# Side-chain edits in a minibinder against a bacterial thioesterase domain-containing protein

The target was a bacterial thioesterase domain-containing protein.

Target sequence: MIRHIPSLEKLNSMNSNTLMETLSIKFTEVGTDFLKATMPVNASTHQPMGLLHGGASAALIESIGSLGSALCVDLEKEAIVGLEINANHIKGVKSGMVHAKGKLLHCGKSTHLWQVEIKNDLEELICIGRLTVMVIQKKSKH

Starting binder sequence: GSSQINGSLAALFMSEPELVEILELLLDNYRDAKEDGDEEEAADKRELIRRVVENQRVSWEIAFPGSKKLAKLKTEFEAILQ

Predicted complex (target, then binder):
Amino acid sequence: MIRHIPSLEKLNSMNSNTLMETLSIKFTEVGTDFLKATMPVNASTHQPMGLLHGGASAALIESIGSLGSALCVDLEKEAIVGLEINANHIKGVKSGMVHAKGKLLHCGKSTHLWQVEIKNDLEELICIGRLTVMVIQKKSKH
Amino acid sequence: GSSQINGSLAALFMSEPELVEILELLLDNYRDAKEDGDEEEAADKRELIRRVVENQRVSWEIAFPGSKKLAKLKTEFEAILQ
């Protein structure tokens, strides 16, 4: 579970100089077992046919799950890293915003599992994905 | 359209030294559990090692061709999984 719910201002300040800033990903809500974020559909996130790029959706999924898992652990004692992502792209989007909600499905000792649903402005599902995160103990040398 | 993306995301968003550090921590976690006789923890870490090998093989070779450190880690992981 997310141990401490930070302010949205603090969460979004962490986007500076990252892929999340380049894609204009913005976190909009945080709970104990979920995160919500938005991403615009524009020239920065389009694929050549003018639809939202599947890679941008995958980056949104990864961003939600990785940040969510980082909020679940003590980063002085534990490291987290994405192990596996899958995504099924259901519906194309040409413009507007996409709205993602990631839910923490499993918060284990060694792995976290996130499911992320991405919807358009009409609340139609456009992508569903899962991110598996490894939790690795930082060494206590000596 | 519909598409599917599978594989390790770690290699897409990490430098080679960062990936090496994480994988060395995983290896250390496994070896420490074995040394301590913690069979449940060792089994958990062995399963993570198995998933890394299954999901990382193509990503490492594409992202960091010629990395001796990753090649060595892969060999060590495979030996554990025998």

Nothing here rests on binding measurements; every structure and outcome was predicted.

## The binder's strand and the helices facing target Val81 and Leu83

The first mutant carried the binder edits Gly7His, Ile22Leu and Asn55His, and scored level with the starting design, which remained the template (the best design so far). Strand position 7 kept its backbone hydrogen bond with target Ile85, and in helix 1 leucine covered target Val81 as isoleucine had. In helix 2, His55 rested against target Glu84, which asparagine had only grazed, and binder Phe13 gained contact with target Ala59.

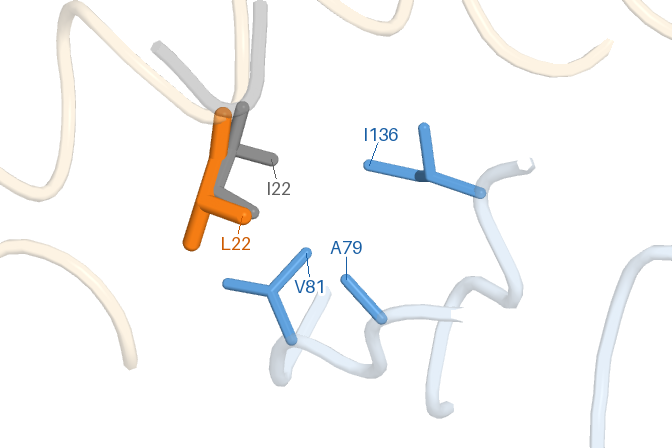
Ile22Leu, with the old side chain in gray, the new one in orange, and target Ala79, Val81 and Ile136 in blue. These views use one predicted model apiece and draw its polar contacts as dashes; a bond that most other predictions lack is treated as absent in the text.

Ile5Ala with Trp60Leu was expected neither to help nor to hurt, and was set aside. Ile5 had paired its backbone with target Ala87, whereas alanine only brushed target Ile85 and Asn86. Position 60, in helix 2, had no lasting contact with the target in either form.

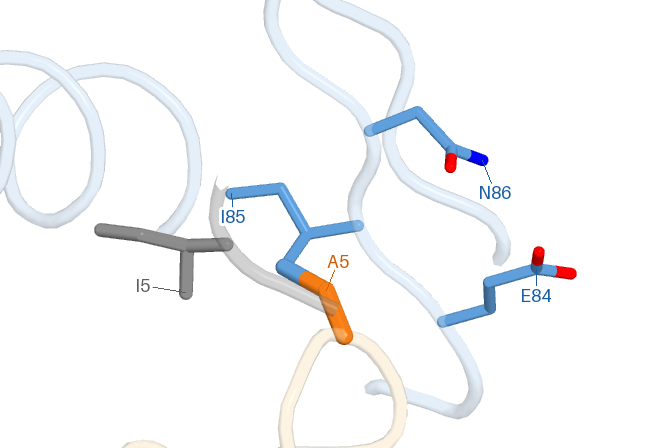
Ile5Ala near target Glu84, Ile85 and Asn86, with the old binder overlaid on the new pose.

The helix 2 edits Asn55Tyr and Gln56Met made no real difference to the score, so the template stood. The original amides lay at the fringe of target Leu83 and Glu84, and their more hydrophobic replacements found no stable partner.

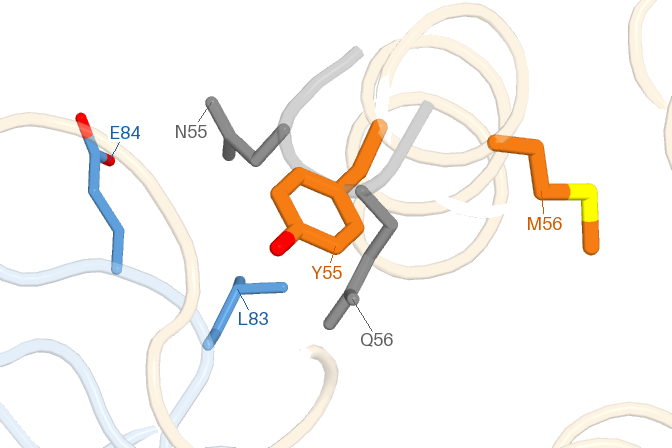
Asn55Tyr and Gln56Met with target Leu83 and Glu84.

## Helix 1 and the loop before it

A mutant combining Pro17Glu and Leu25Trp in helix 1 was superior by the score and became the template. Position 17 stayed off the interface. Leu25 had lain against target Ile136 and Lys138; tryptophan spanned target Ala79, Lys138 and Lys139 and hydrogen-bonded to the Lys139 backbone. Binder Ser8 also gained a bond to the backbone of target Leu83. An indole can both cover the aliphatic stems of lysines and donate a hydrogen bond, which plausibly suited this site, although the two edits were never separated.

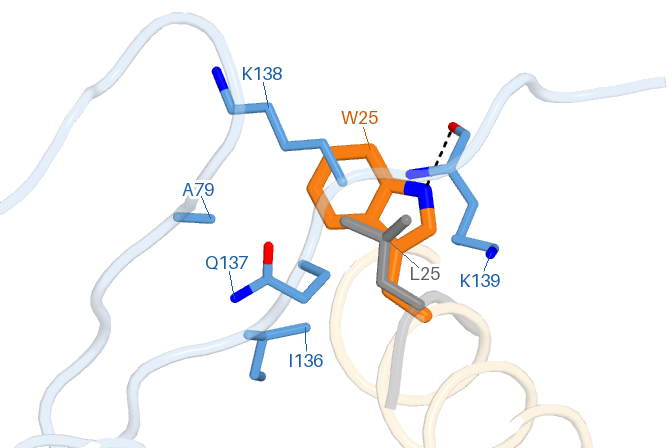
Leu25Trp with target Ala79 and Ile136 through Lys139.

Leu9Ala and Leu26Ile together were expected to hurt severely. Loop residue Leu9 had sat against target Glu62 and Ile85, while Leu26 in helix 1 had skimmed target Met134 and Ile136. The mutant could not be placed reliably on the target and was discarded. Lost hydrophobic bulk at position 9 was one possible cause, and a β-branched residue within the helix another.

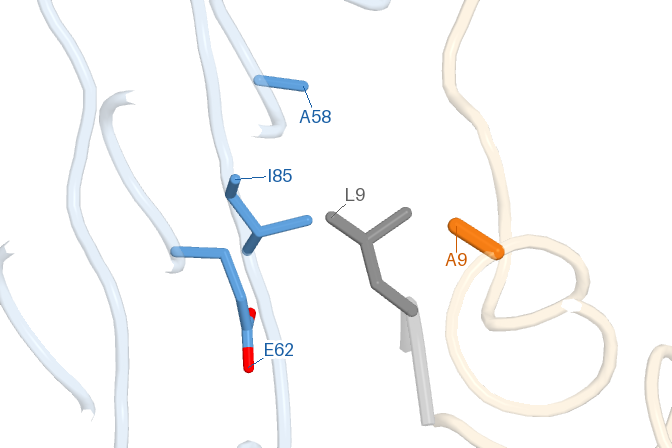
Leu9Ala overlaid on the template's pose, with target Ala58, Glu62 and Ile85.

The Gln4Trp and Asn29Trp mutant was far inferior by the score. In the template, strand residue Gln4 lay loosely beside target Asn86 through Asn88, and Asn29 in helix 1 leaned on target Gln137 and hydrogen-bonded to its backbone. No dependable complex emerged with the tryptophans, and neither was kept. A large ring may have been unable to replace the compact amide at position 29, though either edit could have been responsible.

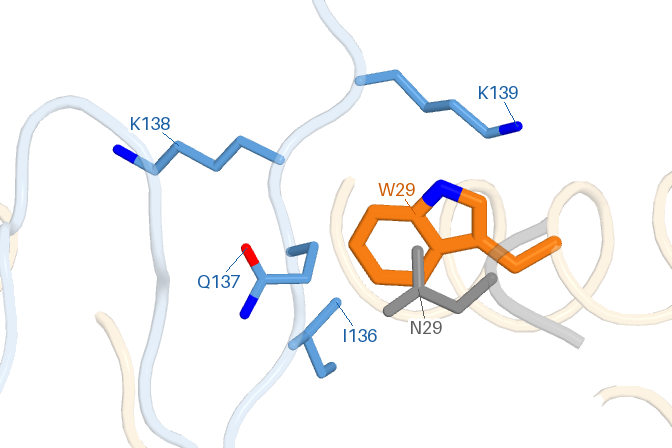
Asn29Trp with target Ile136, Gln137, Lys138 and Lys139.

Pairing Leu9Phe with Ile22Val left the score about the same and the template unchanged. Phe9 retained target Glu62 and Ile85 and added Ala58, while Val22 still met target Val81. Binder Ser8 lost its bond to target Leu83. The site around position 9 apparently had room for a larger hydrophobic group, without any evident reward.

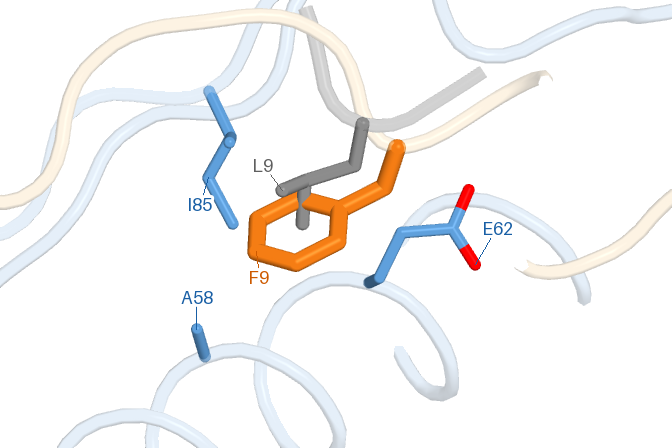
Leu9Phe with target Ala58, Glu62 and Ile85.

## Contacts around target Leu83, Glu84 and Lys139

Ser8Ile and Asp32Ala were jointly neutral by the score and were not retained. Loop residue Ser8 gave up its hydrogen bond to the target Leu83 backbone, and helix 1 residue Asp32 its salt bridge with target Lys139; neither replacement engaged the target. Strand pairing also shifted, as binder Ser3 bonded to target Ala87 and binder Gly7 released target Ile85. The two polar side chains seemed dispensable, unless that shift compensated.

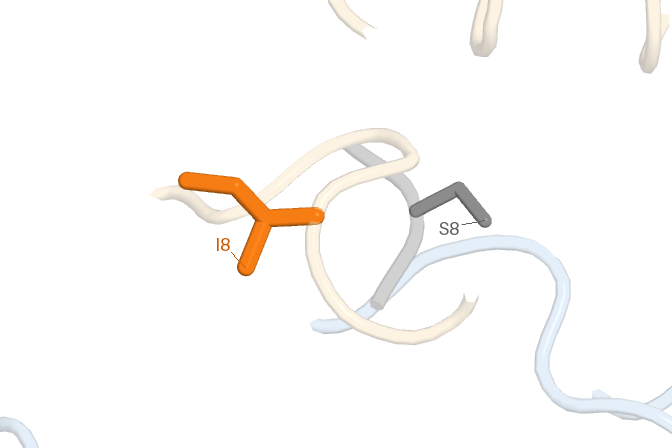
Ser8Ile with the old binder overlaid on the new pose and no target residue near enough to draw.

Phe13Ala, Arg51Pro and Asn55Leu, made together, were expected to hurt greatly. Loop residue Phe13 had contacted target Leu19. In helix 2, Arg51 had lain across target Leu83 and formed a salt bridge with target Glu84, which binder Asn55 also touched. The mutant's placement was too uncertain to interpret, and it was dropped. Losing an aromatic ring, losing a charge pair and introducing a helix-breaking proline could each have contributed.

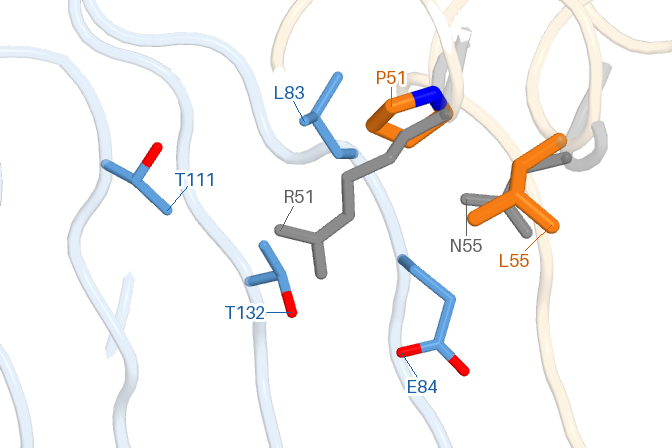
Arg51Pro and Asn55Leu with target Leu83, Glu84, Thr111 and Thr132.

The mutant bearing Ala10Ile and Glu24Asp tied with the template and did not replace it. Ala10, in the loop, had only grazed target Val81 and Gly82, whereas isoleucine reached target Leu83 and Met134. Binder Leu9 spread onto target Gly82, Glu84 and Leu131, but binder Phe13 left target Leu19 and Ser8 lost its hydrogen bond, perhaps cancelling the gains. Shortening position 24 in helix 1 removed only a marginal contact with target Lys141.

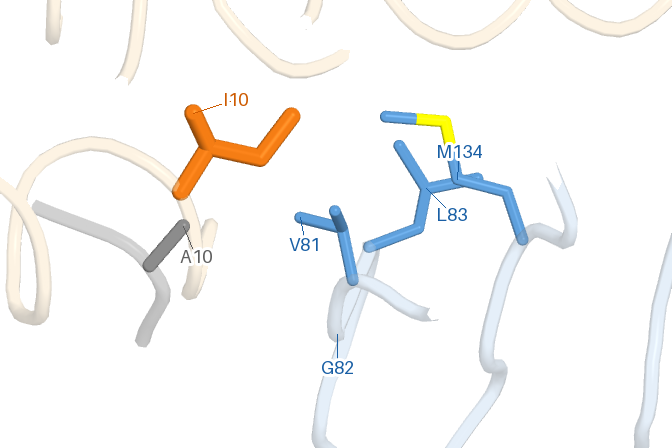
Ala10Ile with target Val81, Gly82, Leu83 and Met134.

## The strand edge and the surface around target Met134

By the score, Ile5Val with Ile22Ala was superior, and both edits entered the template. Val5 lacked the backbone bond that Ile5 had made with target Ala87, and binder Ser8 lost its bond to target Leu83. Ala22 only skimmed target Val81, where isoleucine had packed, and target Ile136. Meanwhile binder Leu26 settled onto target Met134 and Ile136. The smaller residue 22 may have let helix 1 seat differently, but the contacts explained the gain only in part.

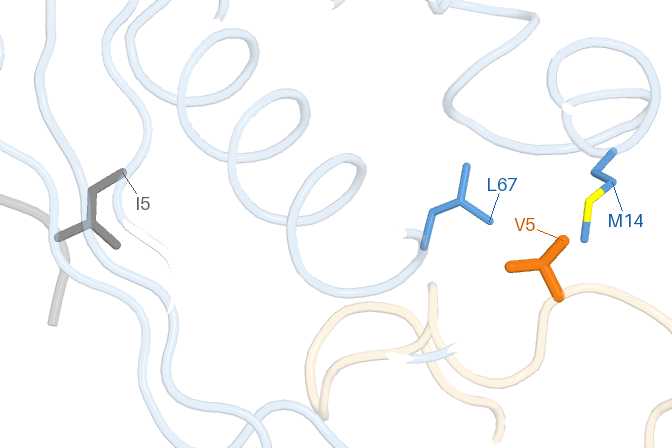
Ile5Val with target Met14 and Leu67, the old binder overlaid on the new pose.

Val5Phe and Asn29Thr gave a mutant that was far inferior by the score and was not kept. Val5 had held no steady contact, while Asn29 had still bonded to the backbone of target Gln137. No trustworthy pose remained afterward. Both replacements of Asn29 had thus accompanied a steep decline, suggesting that its amide mattered, though each came with a bulky strand edit.

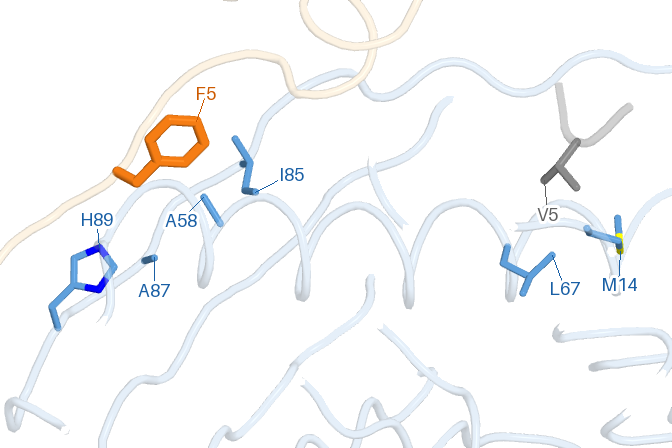
Val5Phe overlaid on the template's pose, with target residues including Ala58, Ile85, Ala87 and His89.

The combination of Ser3Gly and Leu23Phe was expected to help and was carried forward. In the N-terminal loop, Ser3 had been disengaged, whereas Gly3 made a backbone hydrogen bond with target His89. In helix 1, Phe23 pressed on target Met134, which leucine had scarcely reached. Binder Val52 and Asn55 also gained contacts with target Leu83 and Glu84, respectively. Glycine's flexibility and the favorable pairing of an aromatic ring with methionine were both plausible contributors.

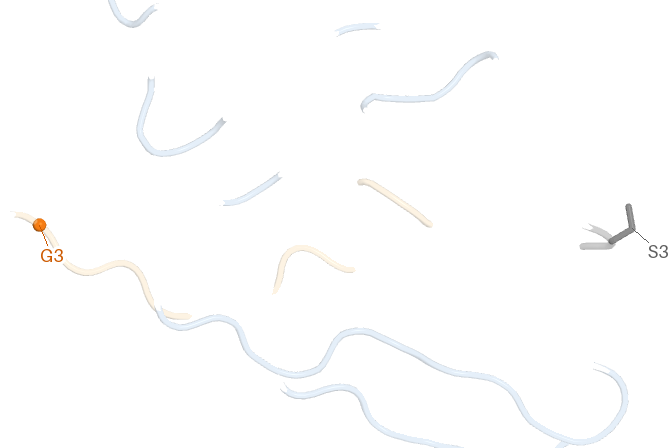
Ser3Gly with the old binder overlaid on the new pose and no target residue within drawing range.

With Val5Gln and Ala22Met, the design was markedly inferior by the score, and the template stayed. Val5 had by then regained backbone pairing with target Ala87, and Ala22 sat lightly by target Val81 and Ile136. The mutant yielded no credible binding mode. Glutamine favors a strand less than valine does, and methionine may have crowded helix 1 against the target, but neither effect was isolated.

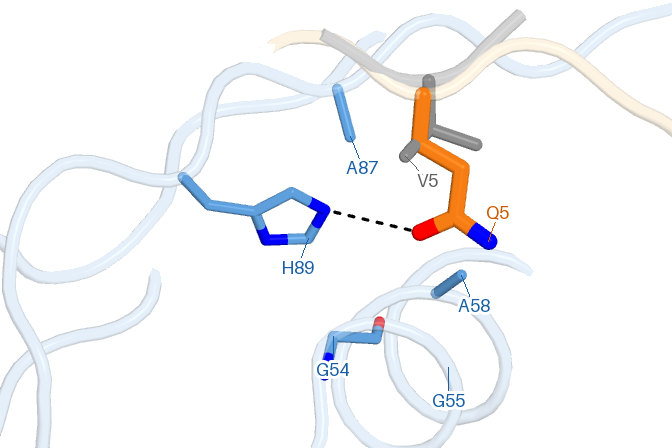
Val5Gln with target Gly54, Gly55, Ala58, Ala87 and His89.

## Helix 2 and the N-terminal segment

Ser2Leu, Gln4Asp and Leu48Phe were together expected to hurt and were not adopted. Leu2 lost serine's hydrogen bond to the target His89 backbone, while Asp4, unlike the loosely placed glutamine, bonded to target Asn88 and His89. In helix 2, Phe48 kept target Met134 and added Leu83 and Ser110. However, binder Phe23 lost target Met134, binder Val52 lost target Leu83, and binder Gly3 exchanged its backbone pairing with His89 for a different hydrogen bond. The new ring may have displaced its neighbors from a shared surface, or the N-terminal rearrangement may have been unfavorable.

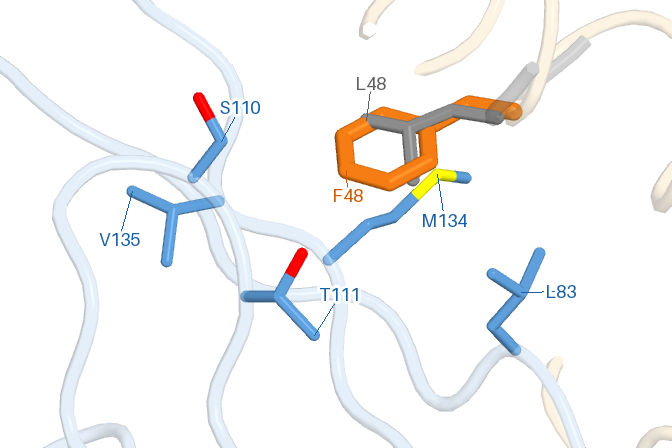
Leu48Phe with target Leu83, Ser110, Thr111, Met134 and Val135.

The mutant with Val52Ala, Trp60Phe and Lys74Phe was far superior by the score and became the template. Val52 had rested on target Leu83 and Met134, which alanine hardly reached. Binder Gln56 now met Leu83, and binder Leu26 lost Met134. Neither position 60 in helix 2 nor position 74 in helix 3 contacted the target steadily, before or after. These contacts did not account for so large a gain; better packing within the binder was possible but unproven.

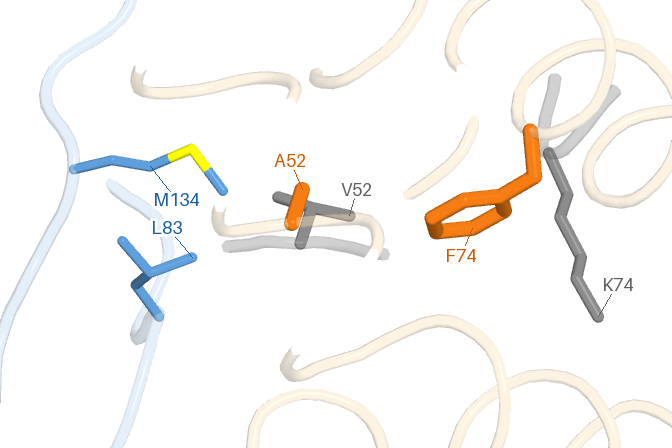
Val52Ala and Lys74Phe with target Leu83 and Met134.

Gly7Tyr with Asp28Trp was expected to hurt substantially and was not kept. Tyr7 preserved the backbone bond with target Ile85 and also packed against it, and Trp28 in helix 1 touched target Lys139 as aspartate had, but without a complementary charge. Binder Gln4 gained target Asn86, yet binder Gly3 and Val5 lost their backbone bonds with target His89 and Ala87. Tyrosine may have levered the strand away, although histidine had been tolerated there in the starting design, so size alone was not a sufficient explanation.

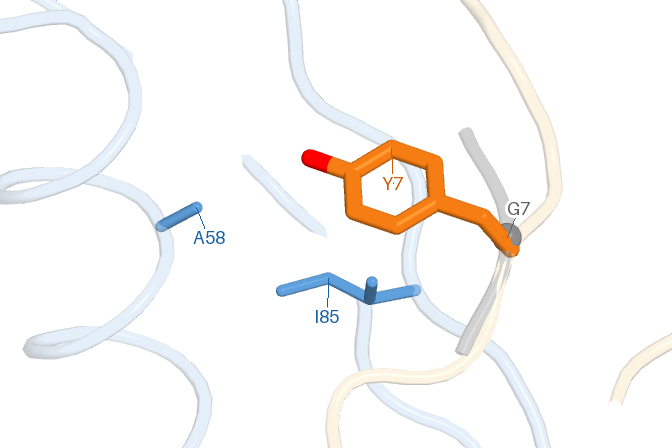
Gly7Tyr with target Ala58 and Ile85.

## The whole interface

The best design was the template produced by Val52Ala, Trp60Phe and Lys74Phe, which also carried Ser3Gly, Ile5Val, Pro17Glu, Ile22Ala, Leu23Phe and Leu25Trp. It was far superior to the start by the score, and its interface was predicted with confidence.

Final binder sequence: GSGQVNGSLAALFMSEEELVEAFEWLLDNYRDAKEDGDEEEAADKRELIRRAVENQRVSFEIAFPGSKKLAKLFTEFEAILQ

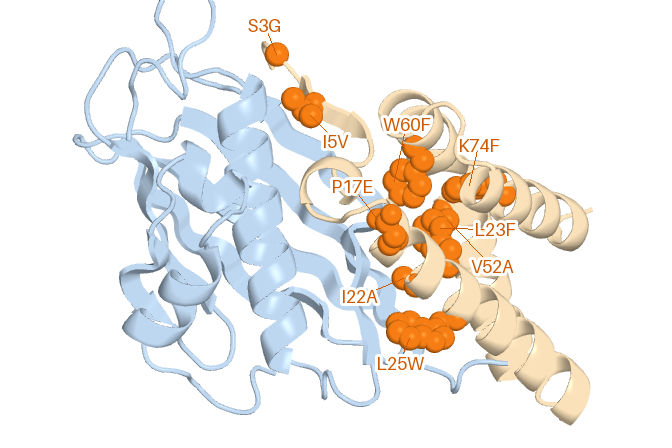
The final complex, with the target in pale blue, the binder in pale orange and side chains that differ from the start as orange spheres.

The predictions favored a binder whose backbone at positions 3, 5 and 7 paired with target His89, Ala87 and Ile85, using glycine, valine and glycine. In the following loop they favored sizeable hydrophobic residues: leucine or phenylalanine at position 9 against target Ala58, Glu62 and Ile85, Phe13 against target Leu19, and binder Met14 against target Val81.

In helix 1, the favored arrangement combined a small Ala22 with Phe23 on target Met134, Leu26 on target Ile136, Trp25 along target Lys138 and Lys139, and Asn29 bonded to the target Gln137 backbone. Helix 2 placed Leu48, Arg51 and Gln56 over target Met134 and Leu83, around a small Ala52. Binder Asp32, Glu41 and Arg51 complemented target Lys139, Lys109 and Glu84, although Asp32 appeared expendable.

The predictions disfavored mutants that trimmed position 9 or 13 to alanine, replaced Asn29, or put proline in helix 2. They also disfavored those with phenylalanine or glutamine at position 5, methionine at 22, phenylalanine at 48, or Tyr7 with Trp28. Because every mutant combined edits, these preferences applied more firmly to the combinations than to any single residue.